Reshaping a nanobody against a 7-methyl-GTP pyrophosphatase

The starting design is a 122-residue nanobody that lays its CDR3 loop along a strand of the target, 7-methyl-GTP pyrophosphatase from unclassified Porticoccaceae. Every structure and binding effect here is computed, and none is measured.

Target sequence: MKYILASESIYKKQLLLRLLSNFDQIAPKIDEIILKSEKAPDAAARLALNKGQAISESNPNSIIISSDQVAVANGRILQKPGTQIEAVDQLLYQSGKMVEFFTCVCLTKIAKSNGMIQSHKLSCTRAHFKTLTKEQIESYVLRESSYNSTGAFKAEGLGIALFRKLSSDDPTSILGLPLIDLAAILSQFNIDILLDNN

Starting nanobody: QVQLVESGGGLVQPGGSLRLSCAASGFLISAYVMGWYRQAPGKQRELVARFSSESSPNYADSVKGRFTISGDNAKNTVYLQMNSLKPEDTAVYYCNAATTPETMSSFNILYWGQGTQVTVSS

Modelled complex:
Amino acid sequence: MKYILASESIYKKQLLLRLLSNFDQIAPKIDEIILKSEKAPDAAARLALNKGQAISESNPNSIIISSDQVAVANGRILQKPGTQIEAVDQLLYQSGKMVEFFTCVCLTKIAKSNGMIQSHKLSCTRAHFKTLTKEQIESYVLRESSYNSTGAFKAEGLGIALFRKLSSDDPTSILGLPLIDLAAILSQFNIDILLDNN
Amino acid sequence: QVQLVESGGGLVQPGGSLRLSCAASGFLISAYVMGWYRQAPGKQRELVARFSSESSPNYADSVKGRFTISGDNAKNTVYLQMNSLKPEDTAVYYCNAATTPETMSSFNILYWGQGTQVTVSS
Repeated sequence: MKYILASESIYKKQLLLRLLSNFDQIAPKIDEIILKSEKAPDAAARLALNKGQAISESNPNSIIISSDQVAVANGRILQKPGTQIEAVDQLLYQSGKMVEFFTCVCLTKIAKSNGMIQSHKLSCTRAHFKTLTKEQIESYVLRESSYNSTGAFKAEGLGIALFRKLSSDDPTSILGLPLIDLAAILSQFNIDILLDNN
Repeated sequence: QVQLVESGGGLVQPGGSLRLSCAASGFLISAYVMGWYRQAPGKQRELVARFSSESSPNYADSVKGRFTISGDNAKNTVYLQMNSLKPEDTAVYYCNAATTPETMSSFNILYWGQGTQVTVSS
């Protein structure tokens, strides 16, 4: 069985290596725009499913792993900042607030009947930010270059110091690939990650 | 083995009608959330219509009033009646069956058919 990670992210690759020793990476070429009036959980699920669909049709003998993450603060969906100034502004907005990260992981394959099968699981991480000064935020952004990350931080690095509390059923979910959920999804397809050589 | 087989696609003039069918085997349509999605060239799949035994049908804004989803439990078949067809309805139409979500911790499994082409042109 051949595995493909539908992402070019080094962070998702490093996470997936904890479960699977051998897989290819292919960037899905999909529009990642969130639809009008779409709620964050629905957007995360739709985008994770679409990424898997985009790769699966030309890779019929492969299991496709995809994920997507959408963050919400005070009813507002947070975009990736894109610039250092925008990252500072976004962290100022997040300061002292609770931010919800909805992360969906999805498995996609082609069945023997030539139909596509997908299984997915949505998880939520609640990140409680410290009250942060502008000076602290500017220093953080400069040191970690977090302006291309969802939520403007990198939880696997110095970004952990931004939080008062993280609450989640899966500590890998905030990192972008929920591994507990992925292992359970693999089990649904008779792949026992604890018993199988991957 | 779960299988979904779509039929009823074809070429039709603007303003025309088509009825798509999705024959299901390996499960009862009454136990799943059934739906139709479509994918135009270069686009992502988009929801067209969904329904279950426990909810009223839900439609995309672009097809409300023109398309009707329905099910026949005795034939284990889901239909999409498409009226007043427009060139922008041209796409491959996919039947979909999804497990009913119970909680955020529940897993959702989606089954897709192979699709049927609908082309609306003069």

Numbering runs sequentially along each chain, not by an antibody scheme. The binder's Asn108, Leu110 and Trp112 pair backbone to backbone with the target's His120, Gln118 and Met116. Binder Phe107 rests against target Lys121 and the helical residues Ala184, Ile185 and Gln188. From the framework, Gln44 hydrogen-bonds to target Asp31 and Asn50, and Arg45 forms a salt bridge with target Glu57.

Each round makes swaps in the CDR3 of the incumbent, the best design so far, and is judged against it.

1. What comes of serine 106 to tyrosine and phenylalanine 107 to isoleucine? The prediction is about level, so the starting design stays. Tyr106 only grazes the target, while Ile107 covers the same patch as phenylalanine, which suggests that an aromatic ring is unnecessary there.

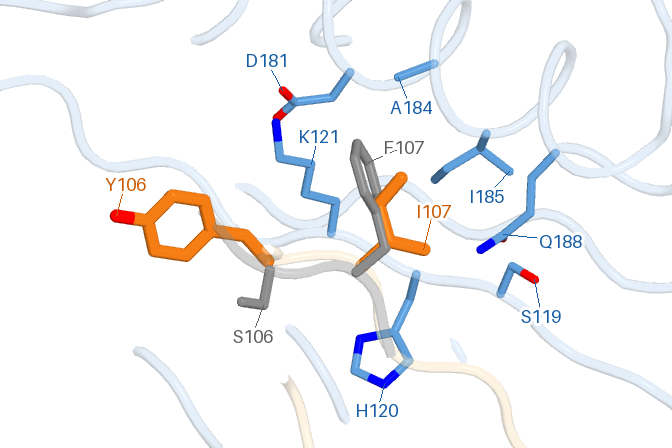
Tyr106 and Ile107 near target Lys121 and Ile185, with old side chains gray, new ones orange and target residues blue. Each close-up shows one of several predicted models, with close polar atoms joined by dashes; the text follows the consensus of the predictions, so the two can differ.

2. How about serine 106 to lysine and phenylalanine 107 to lysine? This comes out far behind in the prediction, with no reliable placement on the target. Two positive charges beside target Lys121, one replacing a nonpolar contact, are a plausible cause.

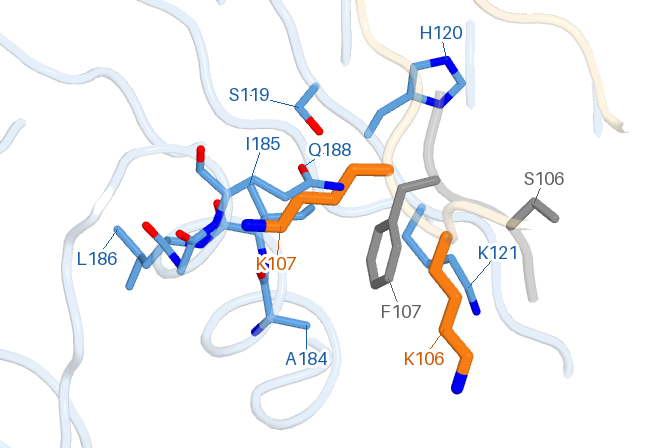
Lys106 and Lys107 overlaid on the earlier pose, near target Lys121 and Ile185.

3. What follows from glutamate 102 to proline, methionine 104 to valine, phenylalanine 107 to isoleucine and leucine 110 to histidine? The set is computed to be favorable and becomes the incumbent. His110 keeps leucine's contacts and adds a hydrogen bond to target His120. However, Val104 loses methionine's hold on target Phe102 and Lys121, Ile107 drops target Gln188, and Pro102 makes no lasting contact. The contacts do not clearly explain the gain.

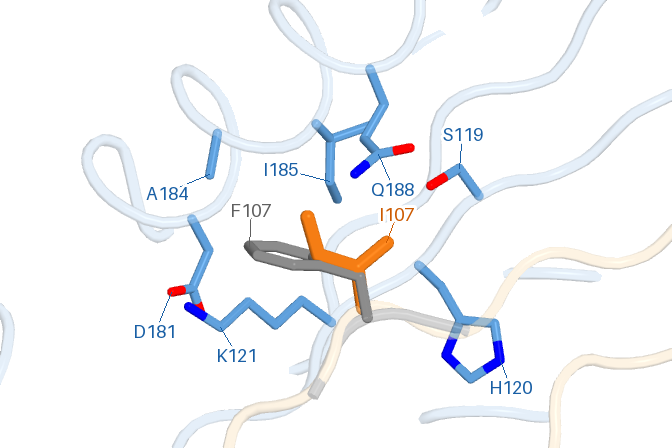
Ile107 beside target Lys121, Ala184 and Ile185.

4. What happens with asparagine 108 to glycine and tyrosine 111 to aspartate? The pair is expected to hurt badly, and no dependable pose emerges. Tyr111 lies against target Ile117 in the incumbent, and a short, charged aspartate is probably a poor partner for that hydrocarbon side chain.

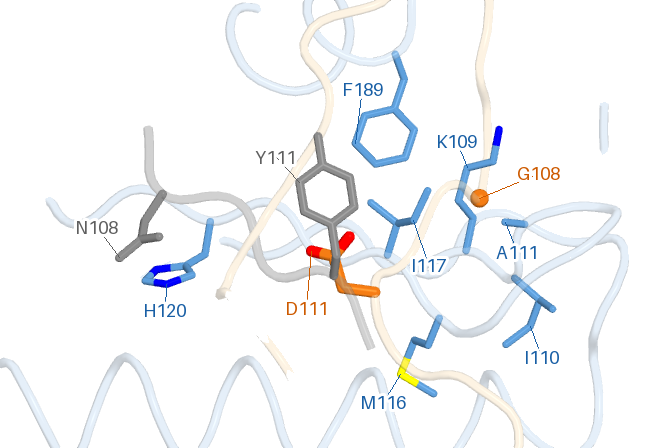
Gly108 and Asp111 overlaid on the earlier pose, near target His120 and Ile117.

5. Where do asparagine 108 to tyrosine and histidine 110 to valine lead? The computed result is roughly a tie, and the incumbent stays. Val110 gives up histidine's contacts with target Leu49 and His120, but both positions keep their backbone hydrogen bonds, which may matter more.

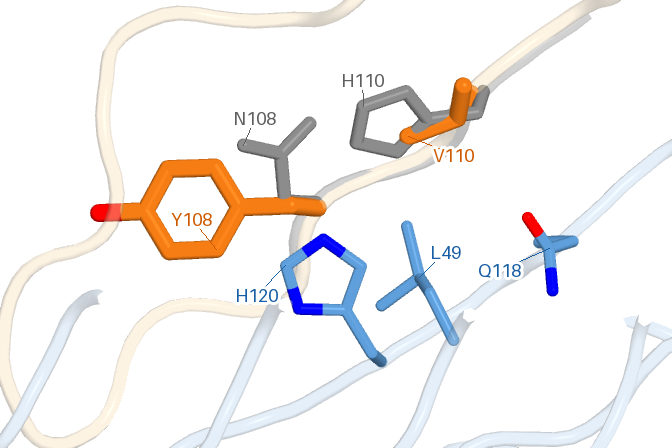
Tyr108 and Val110 with target Leu49, Gln118 and His120.

6. And asparagine 108 to threonine with isoleucine 109 to leucine? Little changes in the prediction, so neither is kept. Thr108 holds target His120 as asparagine does, and position 109 shifts from target Gln188 to Ser119. Binder Ser105 gains a backbone bond to target Leu122, without evident benefit.

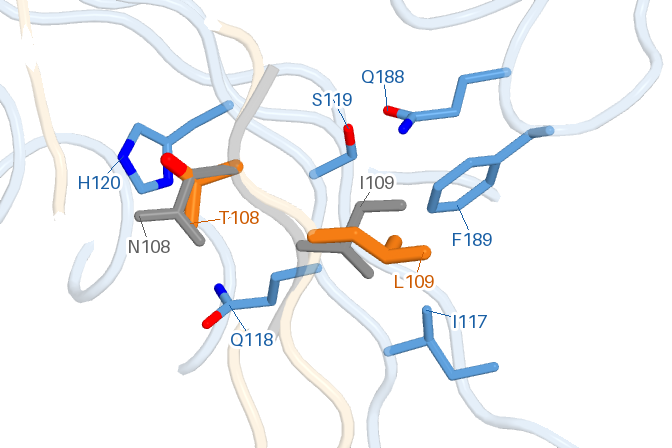
Thr108 and Leu109 near target Ser119, His120 and Gln188.

7. What do isoleucine 107 to lysine and isoleucine 109 to phenylalanine do? They are computed to be strongly unfavorable, leaving the pose uncertain. As in round 2, a charge replaces the nonpolar contact with target Ala184 and Ile185, though the bulkier Phe109 may contribute.

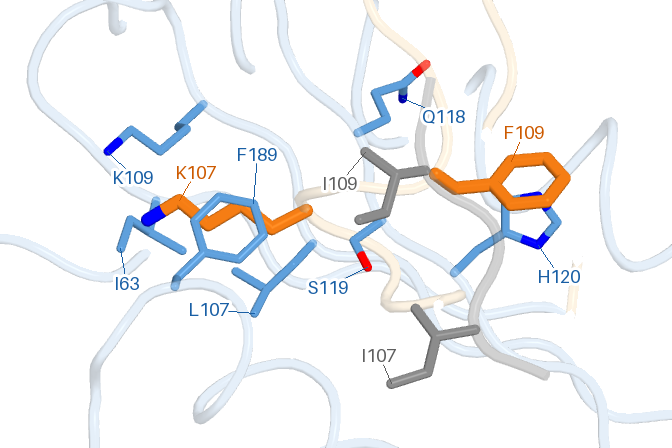
Lys107 and Phe109 overlaid on the earlier pose, near target Ser119 and Phe189.

8. How do isoleucine 109 to leucine and tyrosine 111 to asparagine fare? They come out far behind in the prediction, without a trustworthy pose. Leu109 is tolerated in round 6, so suspicion falls on Asn111, another small polar replacement for the ring against target Ile117.

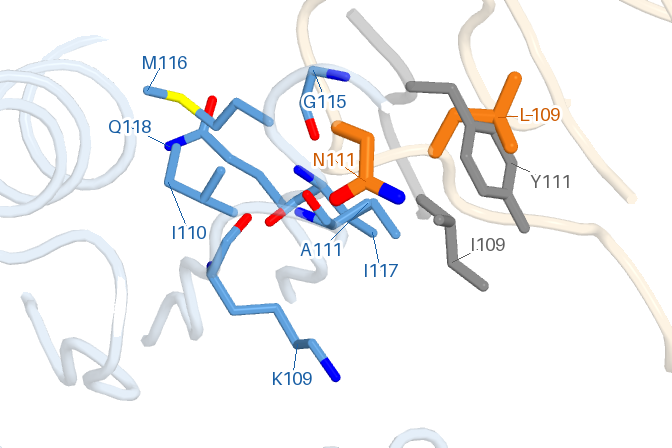
Leu109 and Asn111 overlaid on the earlier pose, near target Met116 and Ile117.

9. What about serine 105 to tryptophan, serine 106 to proline, isoleucine 107 to threonine and asparagine 108 to arginine? A large loss is predicted. Trp105 reaches target Pro41 and Leu122, and Arg108 keeps the backbone pairing. Thr107, however, trades isoleucine's contacts for target Gln188 alone, perhaps being too small and polar for the patch.

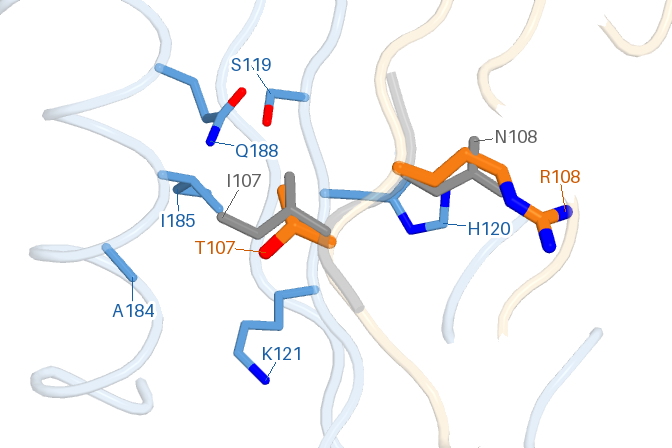
Thr107 and Arg108 near target His120, Ile185 and Gln188.

10. What results from serine 106 to tyrosine, isoleucine 107 to tryptophan, asparagine 108 to arginine and histidine 110 to aspartate? Together they are expected to hurt considerably. The backbone pairing survives, but Trp107 loses target Ala184 and Ile185, and Asp110 loses target Leu49. Tryptophan may be too large, although nothing isolates it.

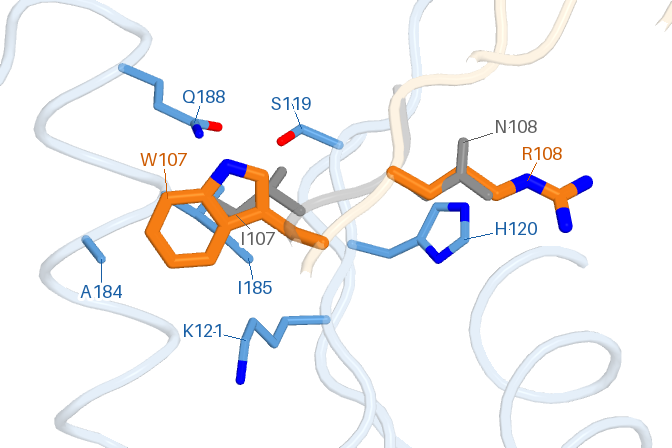
Trp107 and Arg108 near target His120, Lys121 and Gln188.

11. How does histidine 110 to isoleucine with tyrosine 111 to leucine compare? It is computed to be about neutral, and the incumbent holds. Ile110 sits against target Leu49 and His120 without histidine's side-chain hydrogen bond. Leu111 leaves target Ile117 and merely brushes Met116, so nonpolar character at 111 may count for more than that particular contact.

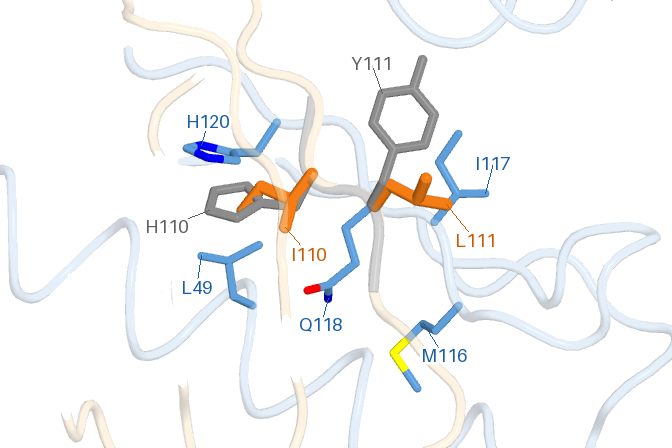
Ile110 and Leu111 with target Leu49, Met116 and Ile117.

12. What is the effect of serine 106 to tyrosine, asparagine 108 to tyrosine, isoleucine 109 to aspartate and histidine 110 to tyrosine? The variant falls far behind in the prediction. The tyrosines preserve most earlier contacts, and Asp109 hydrogen-bonds to target Ser119 and Gln188. Those bonds may not repay the cost of drawing a charge out of water where isoleucine sat.

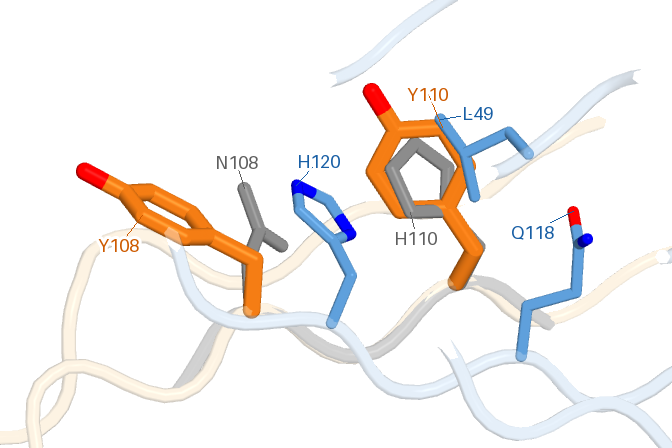
Tyr108 and Tyr110 with target Leu49, Gln118 and His120.

13. Next, what of serine 105 to phenylalanine, serine 106 to alanine, isoleucine 107 to leucine and histidine 110 to tyrosine? The prediction hardly moves, and none is adopted. Phe105 spreads over target Phe102 and Leu122 through Cys124, Leu107 retains target Ile185, and Tyr110 retains target Leu49. With Tyr110 tolerated here, Asp109 looks the likelier cause in round 12.

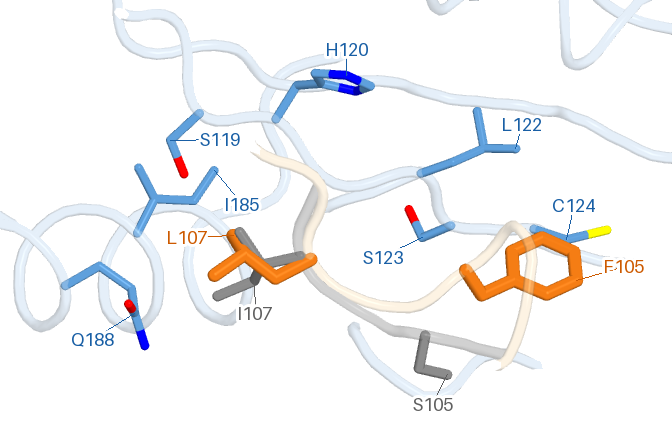
Phe105 and Leu107 near target Leu122, Cys124 and Ile185.

14. What do isoleucine 107 to arginine and tyrosine 111 to phenylalanine bring? They are computed to be heavily unfavorable. Phe111 still meets target Ile117, whereas Arg107 touches target Ile185 and Gln188 but loses Lys121 and Ala184. Its charge seems the more probable cause.

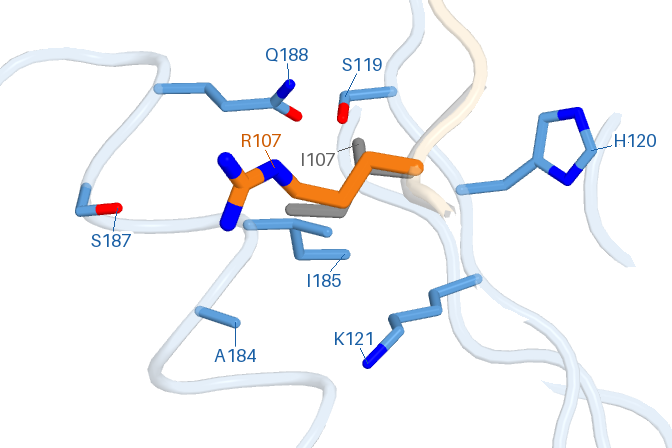
Arg107 near target Lys121, Ile185 and Gln188.

15. How do serine 106 to glycine, isoleucine 107 to lysine, isoleucine 109 to leucine and tyrosine 111 to phenylalanine turn out? They are expected to hurt greatly. Lys107 does reach target Ala184, Ile185 and Gln188, suggesting that contact cannot make up for unsuitable chemistry. Binder His110 also slips off target Leu49, and Phe111 again shares the possible blame.

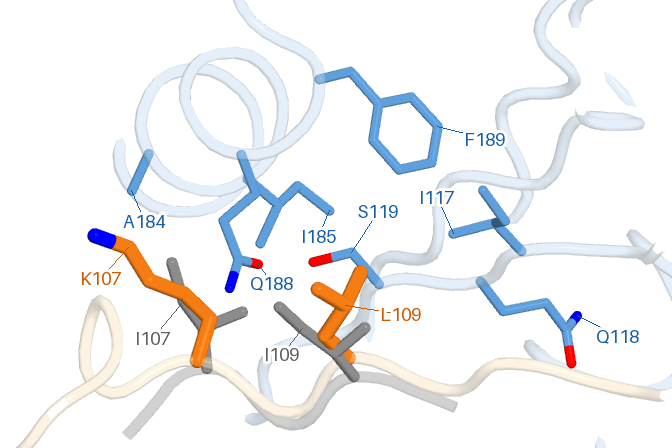
Lys107 and Leu109 near target Ser119, Ala184 and Ile185.

16. What changes with threonine 100 to serine and asparagine 108 to glycine? The pair comes out ahead in the prediction and is carried forward. Position 100 has no stable contact either way, and Gly108 keeps only the backbone bond to target His120. Binder Pro102 now meets His120, and Val104 reaches target Phe102 and Leu122, so the loop may be settling closer. This also points to Asp111 as the trouble in round 4.

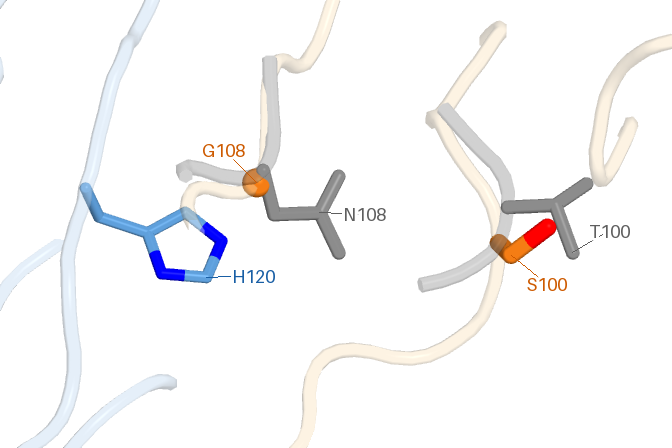
Ser100 and Gly108 with target His120.

17. Where does serine 106 to glutamate with isoleucine 109 to proline land? It is computed to be sharply unfavorable, with no credible pose. Both original residues touch the target only lightly, but proline restricts the backbone and could distort the stretch that pairs with target Gln118 and His120.

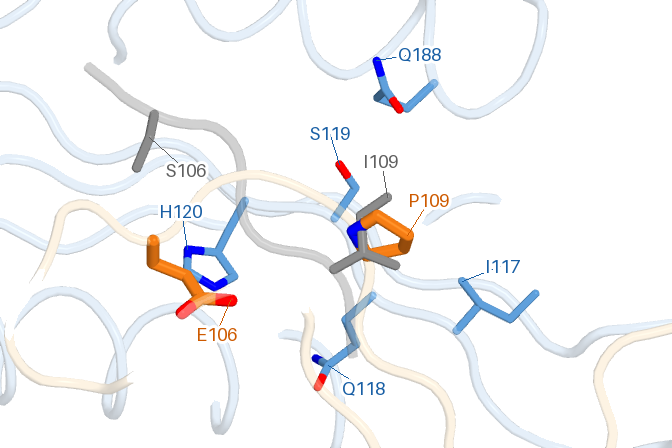
Glu106 and Pro109 overlaid on the earlier pose, near target Gln118, Ser119 and His120.

18. What about serine 105 to glycine and serine 106 to glutamate? These are expected to help, and the variant takes over as incumbent. Gly105 keeps serine's backbone bond to target Leu122, while binder Pro102 moves from target His120 to Ala45. Glu106 may complement the charge of target Lys121, but it only skims that residue, so the reason is uncertain. Its presence here implicates Pro109 in round 17.

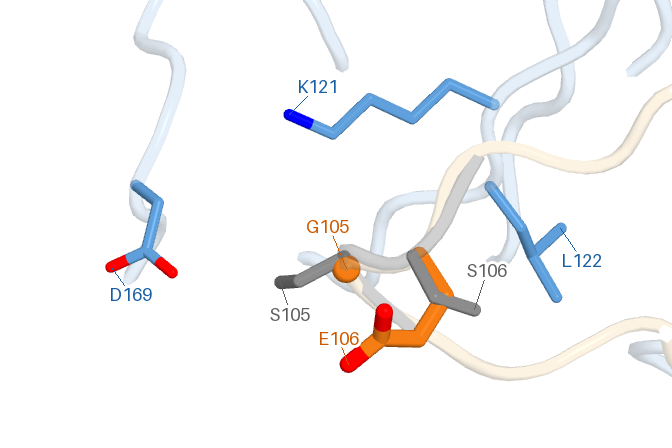
Gly105 and Glu106 near target Lys121 and Leu122.

The overall best design combines rounds 3, 16 and 18. It comes out far ahead of the start in the prediction, with a confidently modelled interface.

Final nanobody: QVQLVESGGGLVQPGGSLRLSCAASGFLISAYVMGWYRQAPGKQRELVARFSSESSPNYADSVKGRFTISGDNAKNTVYLQMNSLKPEDTAVYYCNAATSPPTVGEIGIHYWGQGTQVTVSS

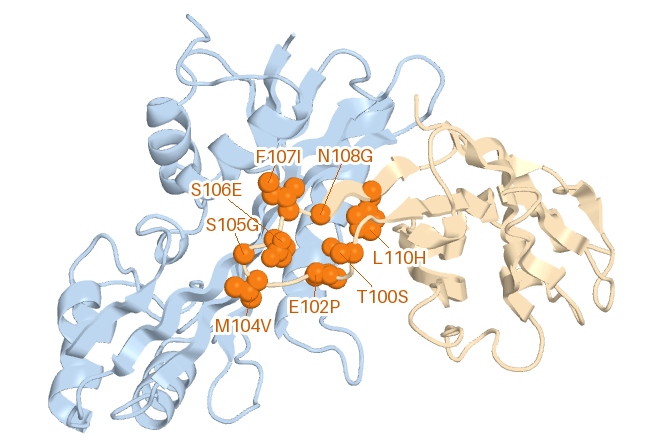
The final complex, with the target pale blue, the binder pale orange and side chains that differ from the start as orange spheres.

What does this target want from a binder? The predictions favor backbone pairing along its strand, with binder positions 105, 108, 110 and 112 meeting target Leu122, His120, Gln118 and Met116. Glycine suffices at 105 and 108, and 110 accepts histidine, tyrosine or an aliphatic residue. Around this pairing, the final model has binder Val104 on target Phe102 and Leu122, Gln44 at target Asp31, and the Arg45 salt bridge to target Glu57.

The predictions also favor isoleucine, leucine or phenylalanine at 107, facing target Ile185, with isoleucine or leucine at 109 and tyrosine or leucine at 111. They argue against lysine or arginine at 107, aspartate or proline at 109, and small polar residues at 111. Threonine and tryptophan at 107 look doubtful too. All of these swaps come in combinations, so each individual preference remains an inference.